The target was a Nudix hydrolase domain-containing protein from Rhizobiaceae, possibly a single domain of it.

Target sequence: MSEQFSLLCEMLPQNSARSTTCVQQAGAICFRTSADSLPEVLLVTSRRNGRWGIPKGRIEAGETARAAAAREAMEEAGVRGRVSSDAIGSFVYTKDSIDLSYHLNVHLLEVEEILADFPERQSRRLQWTPLEAAVQEVSEPKLRELLLLLAAENGLCVGFELQAR

Starting nanobody (VHH) sequence: QVQLQESGGGLVQAGGSLRLSCAASGSGVRLLDAGWYRQAPGKLRELVAAISRGGSTDYADSVKGRFTISRDNAKNTVYLQMNSLKAEDTAVYYCNAKLSRSGVIFPYWGQGTQVTVSS

The predicted pose of the binder on its target:
Amino acid sequence: MSEQFSLLCEMLPQNSARSTTCVQQAGAICFRTSADSLPEVLLVTSRRNGRWGIPKGRIEAGETARAAAAREAMEEAGVRGRVSSDAIGSFVYTKDSIDLSYHLNVHLLEVEEILADFPERQSRRLQWTPLEAAVQEVSEPKLRELLLLLAAENGLCVGFELQAR
Amino acid sequence: QVQLQESGGGLVQAGGSLRLSCAASGSGVRLLDAGWYRQAPGKLRELVAAISRGGSTDYADSVKGRFTISRDNAKNTVYLQMNSLKAEDTAVYYCNAKLSRSGVIFPYWGQGTQVTVSS
């Protein structure tokens, strides 16, 4: 479990009680590169509101954040590939209620396989988007900031290389 | 812009001491977990010392008792006090830190500082 995990929940503005109710999630920034083209990331729509984001979901009992990120990428977006060893970033967000916080651990996934059929194919739209454009298209402000950091820091290459070690 | 800046490296005789500093800069930045790594020529980068936000520390076996990691949260700075230096401590030392800004945590690396221990 990532050290970022505890620290983010402890940083919640109201108190440690919200830290104890923090739901743990993992998600994947699924990317591809091709010769001489800019990196693209795979965006998926939320089932709830149809807005653009990344594949993500709750970390299940006995499951690592890395494994959960890979599983969610396959279930929600139909992709498999090489997953970063550690989260490349994380953030806490809330949905419609301030009583429940979600700590999203984000891994990189270098796409190696695209599946024609997958569990949530009928309920999700998918879009390959250049990394820099994805910053403007995702709805969650903290995901937007993370994508900006990845774009600015050459994070797709550096983060993946460092974490693979 | 968020950055980590190392300082304090240099040339020192065996048995000597150095203190490395790693300062995090940027508006609204908070220093969370941090550590020092080193890479000698022809070797992989290795963890030397780590310190959590709460102050818990961990050390590589090769430096226990000689090196001390510490932090100054008011200055967003992590230190590595290196005593009883040996030739095998010669390496480029890198700071790695998780920084929080605007509720987003992201790991950053410094550019490295050279430590050379002469006999």

The site on the target comprised its N-terminal region, a strand running from I88 to F91, and helical residues including K142, E145, L146 and L149. All structures and binding effects here came from computation, not measurement. Nanobody residues were numbered sequentially, not by an antibody scheme.

## Mutant 1: S102V

The binder bearing S102V was predicted to stick to the target about as well as the starting design. The swap replaced a small hydroxyl side chain in CDR3 with a branched hydrophobic one. Neither version could be placed reliably on the target, and the start remained the running best.

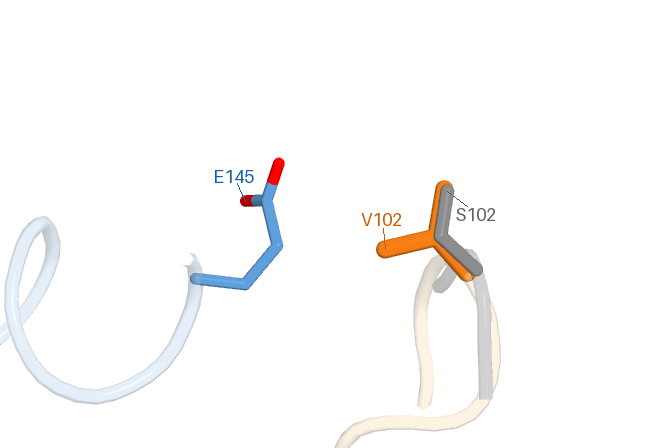
S102V near target E145, with the old side chain gray, the new one orange and target residues blue. Throughout, dashed lines are the polar contacts of just the one model drawn; the text goes by what most predictions agree on, which may be fewer bonds.

## Mutant 2: G103S+P107G

With G103S+P107G, predicted engagement with the target faded. Both swaps changed the backbone freedom of CDR3, restricting it at 103 and loosening it at 107. With no dependable pose to show whether that mattered, the pair was dropped unexplained.

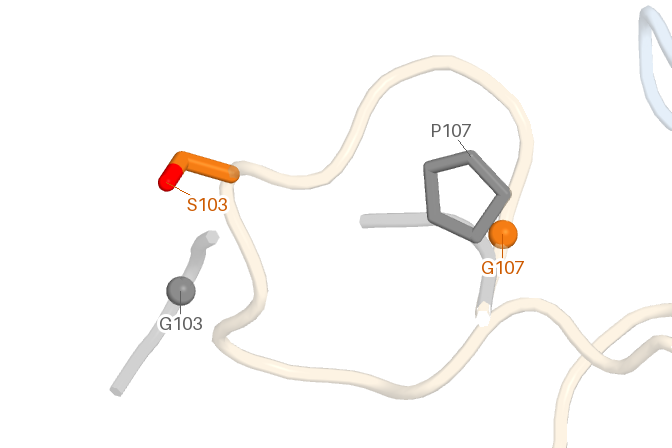
G103S+P107G, with the old binder laid onto the new pose and no target residue near enough to draw.

## Mutant 3: K98D+V104Q

The computed effect of K98D+V104Q was unfavorable for binding. CDR3 had a charge reversed and a hydrophobic side chain made polar. The binder's placement stayed uncertain, so neither swap could be singled out, and neither was kept.

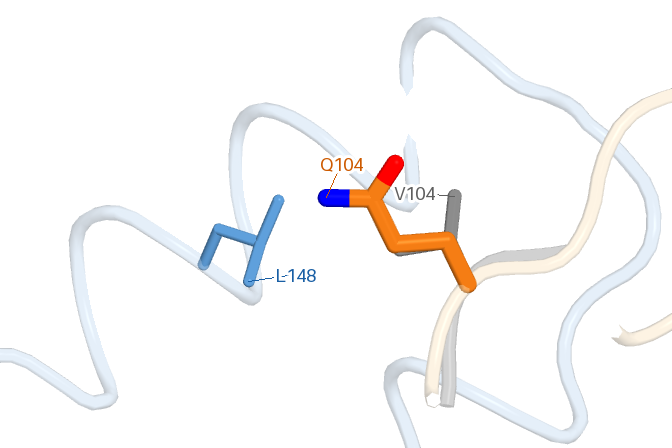
V104Q near target L148, with the old binder laid onto the new pose.

## Mutant 4: L32D+R53V

As a variant of the running best, L32D+R53V was a weaker predicted binder. An acid replaced a leucine in CDR1 and CDR2 lost an arginine, making the nanobody more negative. No trustworthy contacts linked that to the result, and both swaps were discarded.

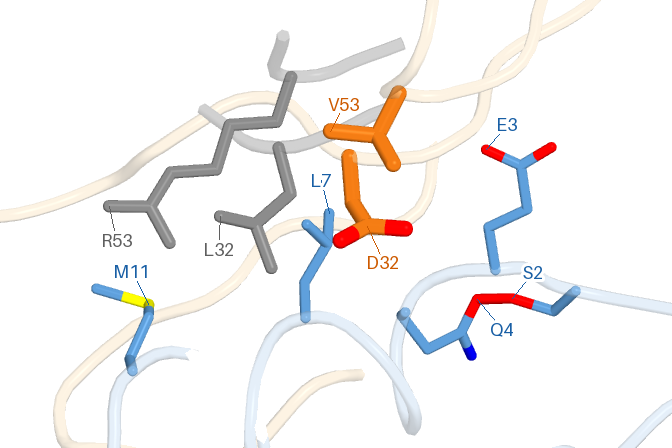
L32D+R53V with target S2, E3, Q4, L7 and M11.

## Mutant 5: K98R+F106R

The binder bearing K98R+F106R was expected to stick worse than the running best. In CDR3, position 98 stayed positive while 106 traded an aromatic ring for a charge. The pose was again unresolved, leaving the cause open, and the pair was set aside.

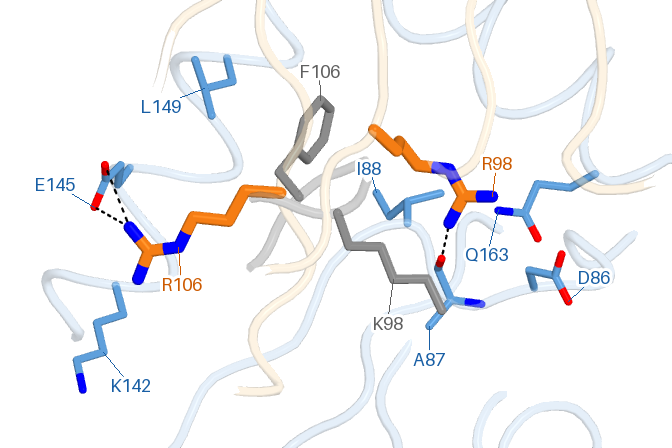
K98R+F106R with target residues including I88, K142, E145 and L149.

## Mutant 6: R53S+K98L

The R53S+K98L variant's modelled engagement weakened. CDR2 and CDR3 each lost a positive charge, but no credible pose showed what those charges had been doing. The starting design remained the running best.

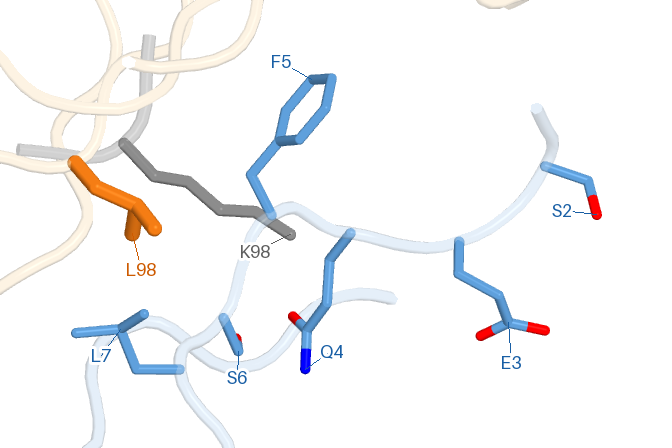
K98L beside target residues S2 through L7.

## Mutant 7: I105V

The computed effect of I105V was favorable for binding. A credible pose emerged, in which binder V105 in CDR3 rested against target L8 and formed a backbone-to-backbone hydrogen bond with target S90. Valine kept isoleucine's strand-friendly branching with one carbon fewer, which may have helped the loop settle beside the target strand. This became the running best.

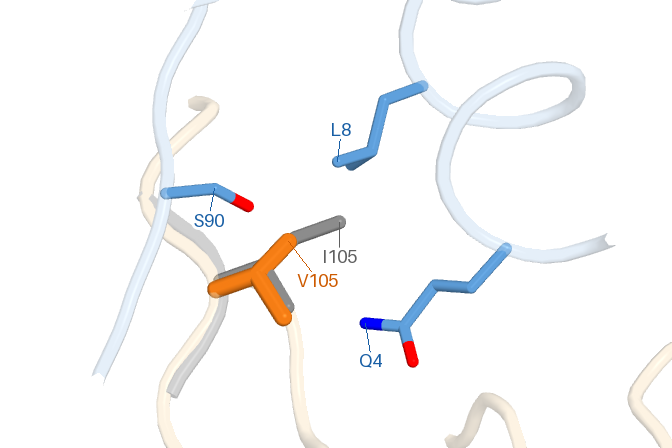
I105V with target Q4, L8 and S90.

## Mutant 8: S102N+Y108F

As a variant of the running best, S102N+Y108F was a far stronger predicted binder. In CDR3, S102 had only grazed target K142, whereas N102 lay against target E145 and hydrogen-bonded to it, an amide being a good donor to a carboxylate. Binder Y108 had brushed target L149 and E153, while F108 made no lasting target contact.

The pose also moved. Binder F106 gave up its packing against target L146, L150 and E153, while binder R101 settled on target L149 and binder V104 on target L146. This mutant alone could not divide the credit, and both swaps were carried forward.

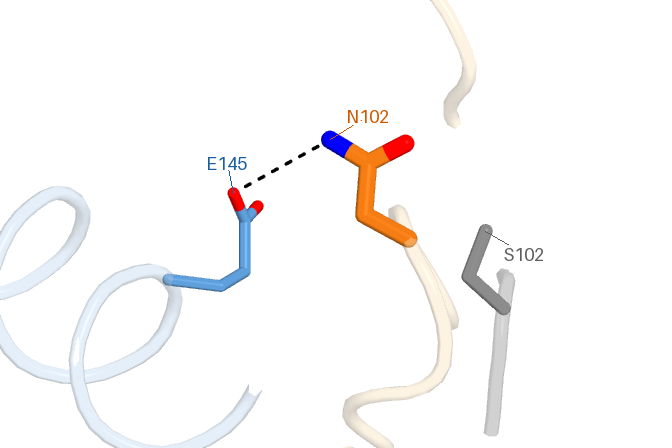
S102N beside target E145.

## Mutant 9: D33Y+K98T

The binder bearing D33Y+K98T was predicted to hold about as well as the running best. In CDR1, D33 had lacked a consistent partner, and Y33 only skimmed target E3. Binder K98 had leaned on target Q4, which the shorter T98 scarcely reached. These contacts seemed to matter little, or else offset each other, and the running best stood.

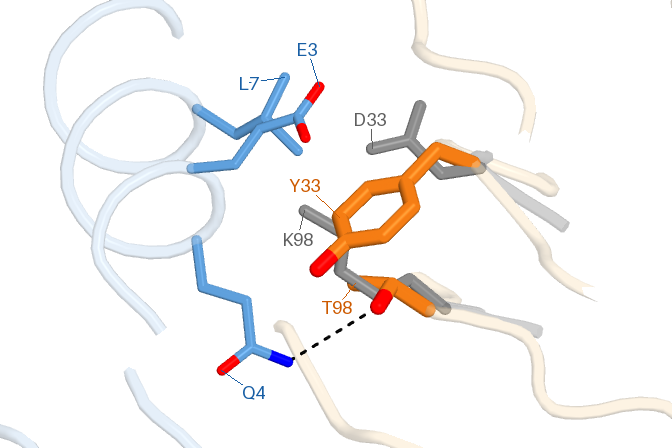
D33Y+K98T with target E3, Q4 and L7.

## Mutant 10: G103E+V104Y

With G103E+V104Y, predicted engagement fell sharply. Binder G103 had lightly touched target S90, F91 and K142, and binder V104 had nestled against target K142, E145 and L146. Afterward no reliable pose remained. The space between strand and helix plausibly could not take the added bulk, though either swap might have been responsible. Both were dropped.

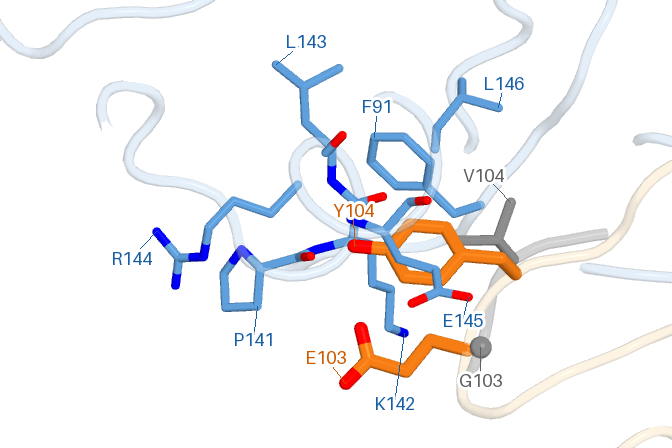
G103E+V104Y laid onto the earlier design's pose, with target F91 and P141 through L146.

## Mutant 11: V105E

The computed effect of V105E was favorable for binding. In a shifted pose, binder E105 kept the backbone hydrogen bond to target S90, lost valine's packing against target L8, and came close to target E10. Neighboring acids would ordinarily repel, so these contacts did not explain the gain. The mutant became the running best.

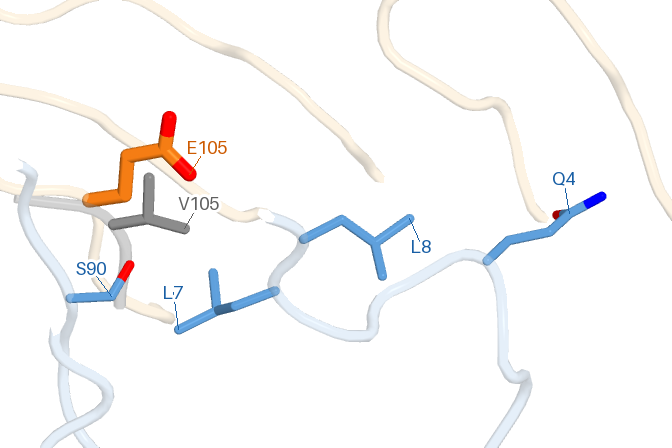
V105E with target Q4, L7, L8 and S90.

## Mutant 12: F108Y

As a variant of the running best, F108Y was a far weaker predicted binder. Where F108 had made no steady contact, binder Y108 pressed against target L149 and E153. The pose shifted and binder F106 returned to target L146, L150 and E153. Meanwhile binder N102 lost its hydrogen bond and packing with target E145, and binder V104 left target F91.

This reversal isolated one swap from mutant 8 and showed that a single hydroxyl mattered. Tyrosine apparently drew CDR3 into a competing arrangement at the expense of more useful contacts. F108 was retained.

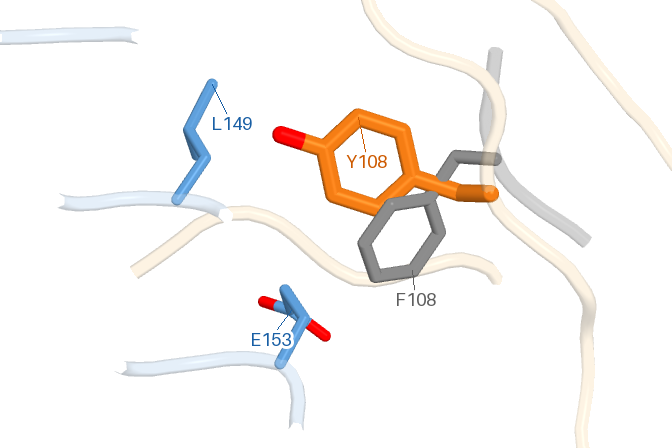
F108Y with target L149 and E153.

## Mutant 13: K98T

The binder bearing K98T alone was expected to stick about as well as the running best. Binder K98 had only brushed target F5 and S6, and T98, in a shifted pose, had no regular partner. The lysine therefore seemed peripheral in this design, and the swap was not adopted.

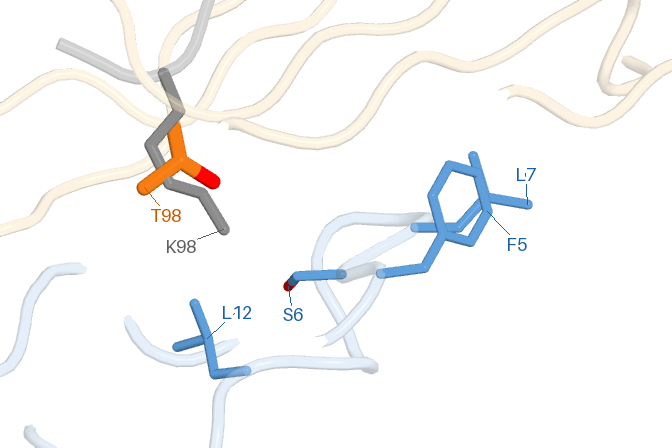
K98T with target F5, S6, L7 and L12.

## Mutant 14: F106L

The F106L variant's modelled engagement dropped steeply. Binder F106 had rested on target L149. L106 reached both target L146 and L149, but binder V104 lost its packing against target F91. Hydrophobicity alone appeared insufficient, and the ring's size or flat shape may have helped position the loop. F106 stayed.

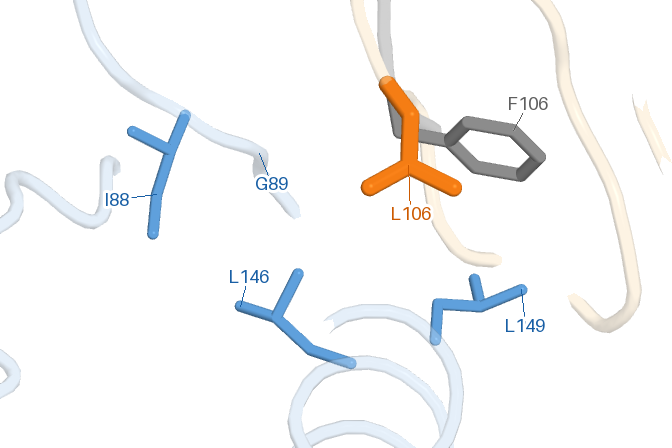
F106L with target I88, G89, L146 and L149.

## Mutant 15: E105K+F106V

The computed effect of E105K+F106V was strongly unfavorable for binding. Binder K105 turned the like-charge approach to target E10 into a salt bridge, lay against target M11 and kept the backbone bond to target S90. However, binder V106 only skimmed target I88, G89, L146 and L149, the last of which F106 had packed against.

As the pose moved, binder V104 gained target L149 but lost F91, and binder N102 lost its hydrogen bond to target E145. Removing the ring was a plausible cause, given mutant 14, but E105K was never tried alone. Neither swap was kept.

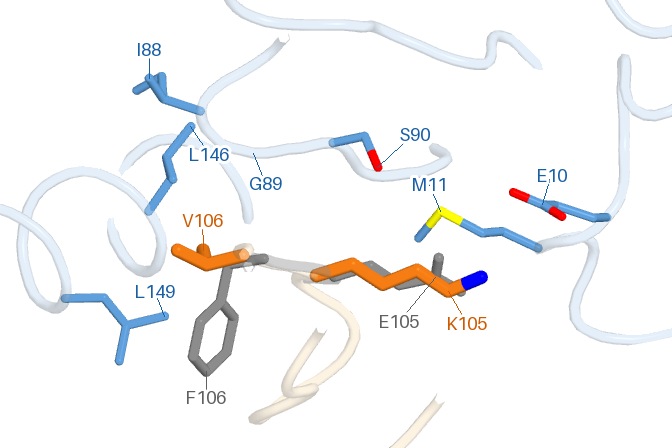
E105K+F106V with target residues including E10, M11, S90, L146 and L149.

## The overall best

Mutant 11 was the best design, differing from the start by S102N+I105E+Y108F. It was predicted to bind far better than the start, with an interface modelled at moderate confidence.

Final sequence: QVQLQESGGGLVQAGGSLRLSCAASGSGVRLLDAGWYRQAPGKLRELVAAISRGGSTDYADSVKGRFTISRDNAKNTVYLQMNSLKAEDTAVYYCNAKLSRNGVEFPFWGQGTQVTVSS

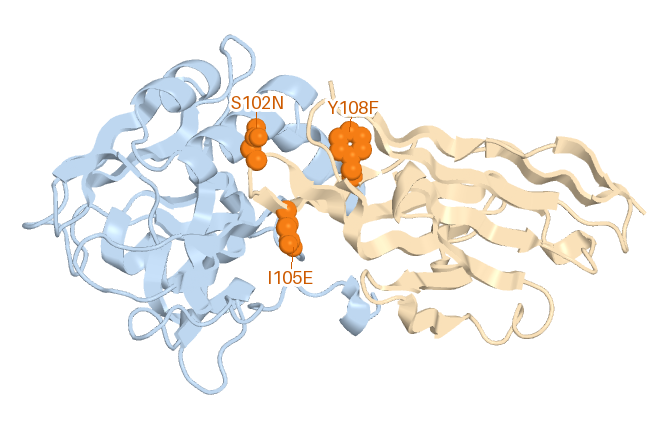
The whole final complex, with the target pale blue, the binder pale orange and side chains differing from the start as orange spheres.

## What the target wanted

CDR3 carried most of the modelled interface. At the target helix, the best design offered polar partners to E145: a hydrogen bond from binder N102 and a salt bridge from binder R101, which also lay on target L149. Compact, hydrophobic V104 of the binder sat among target F91, K142, E145 and L146. Along the strand, the backbone of binder 105 bonded to target S90, and binder P107 met target I88. Outside CDR3, binder D33 and A50 packed against target F5, while framework Y37 and W109 met target M1 and L162, respectively.

The predictions favored keeping that arrangement, with phenylalanine at both 106 and 108 and, for unclear reasons, glutamate over valine at 105. Position 98 tolerated lysine or threonine. They disfavored tyrosine at 108, bulkier residues at 103 and 104 together, and smaller aliphatic side chains at 106, even alongside a new salt bridge.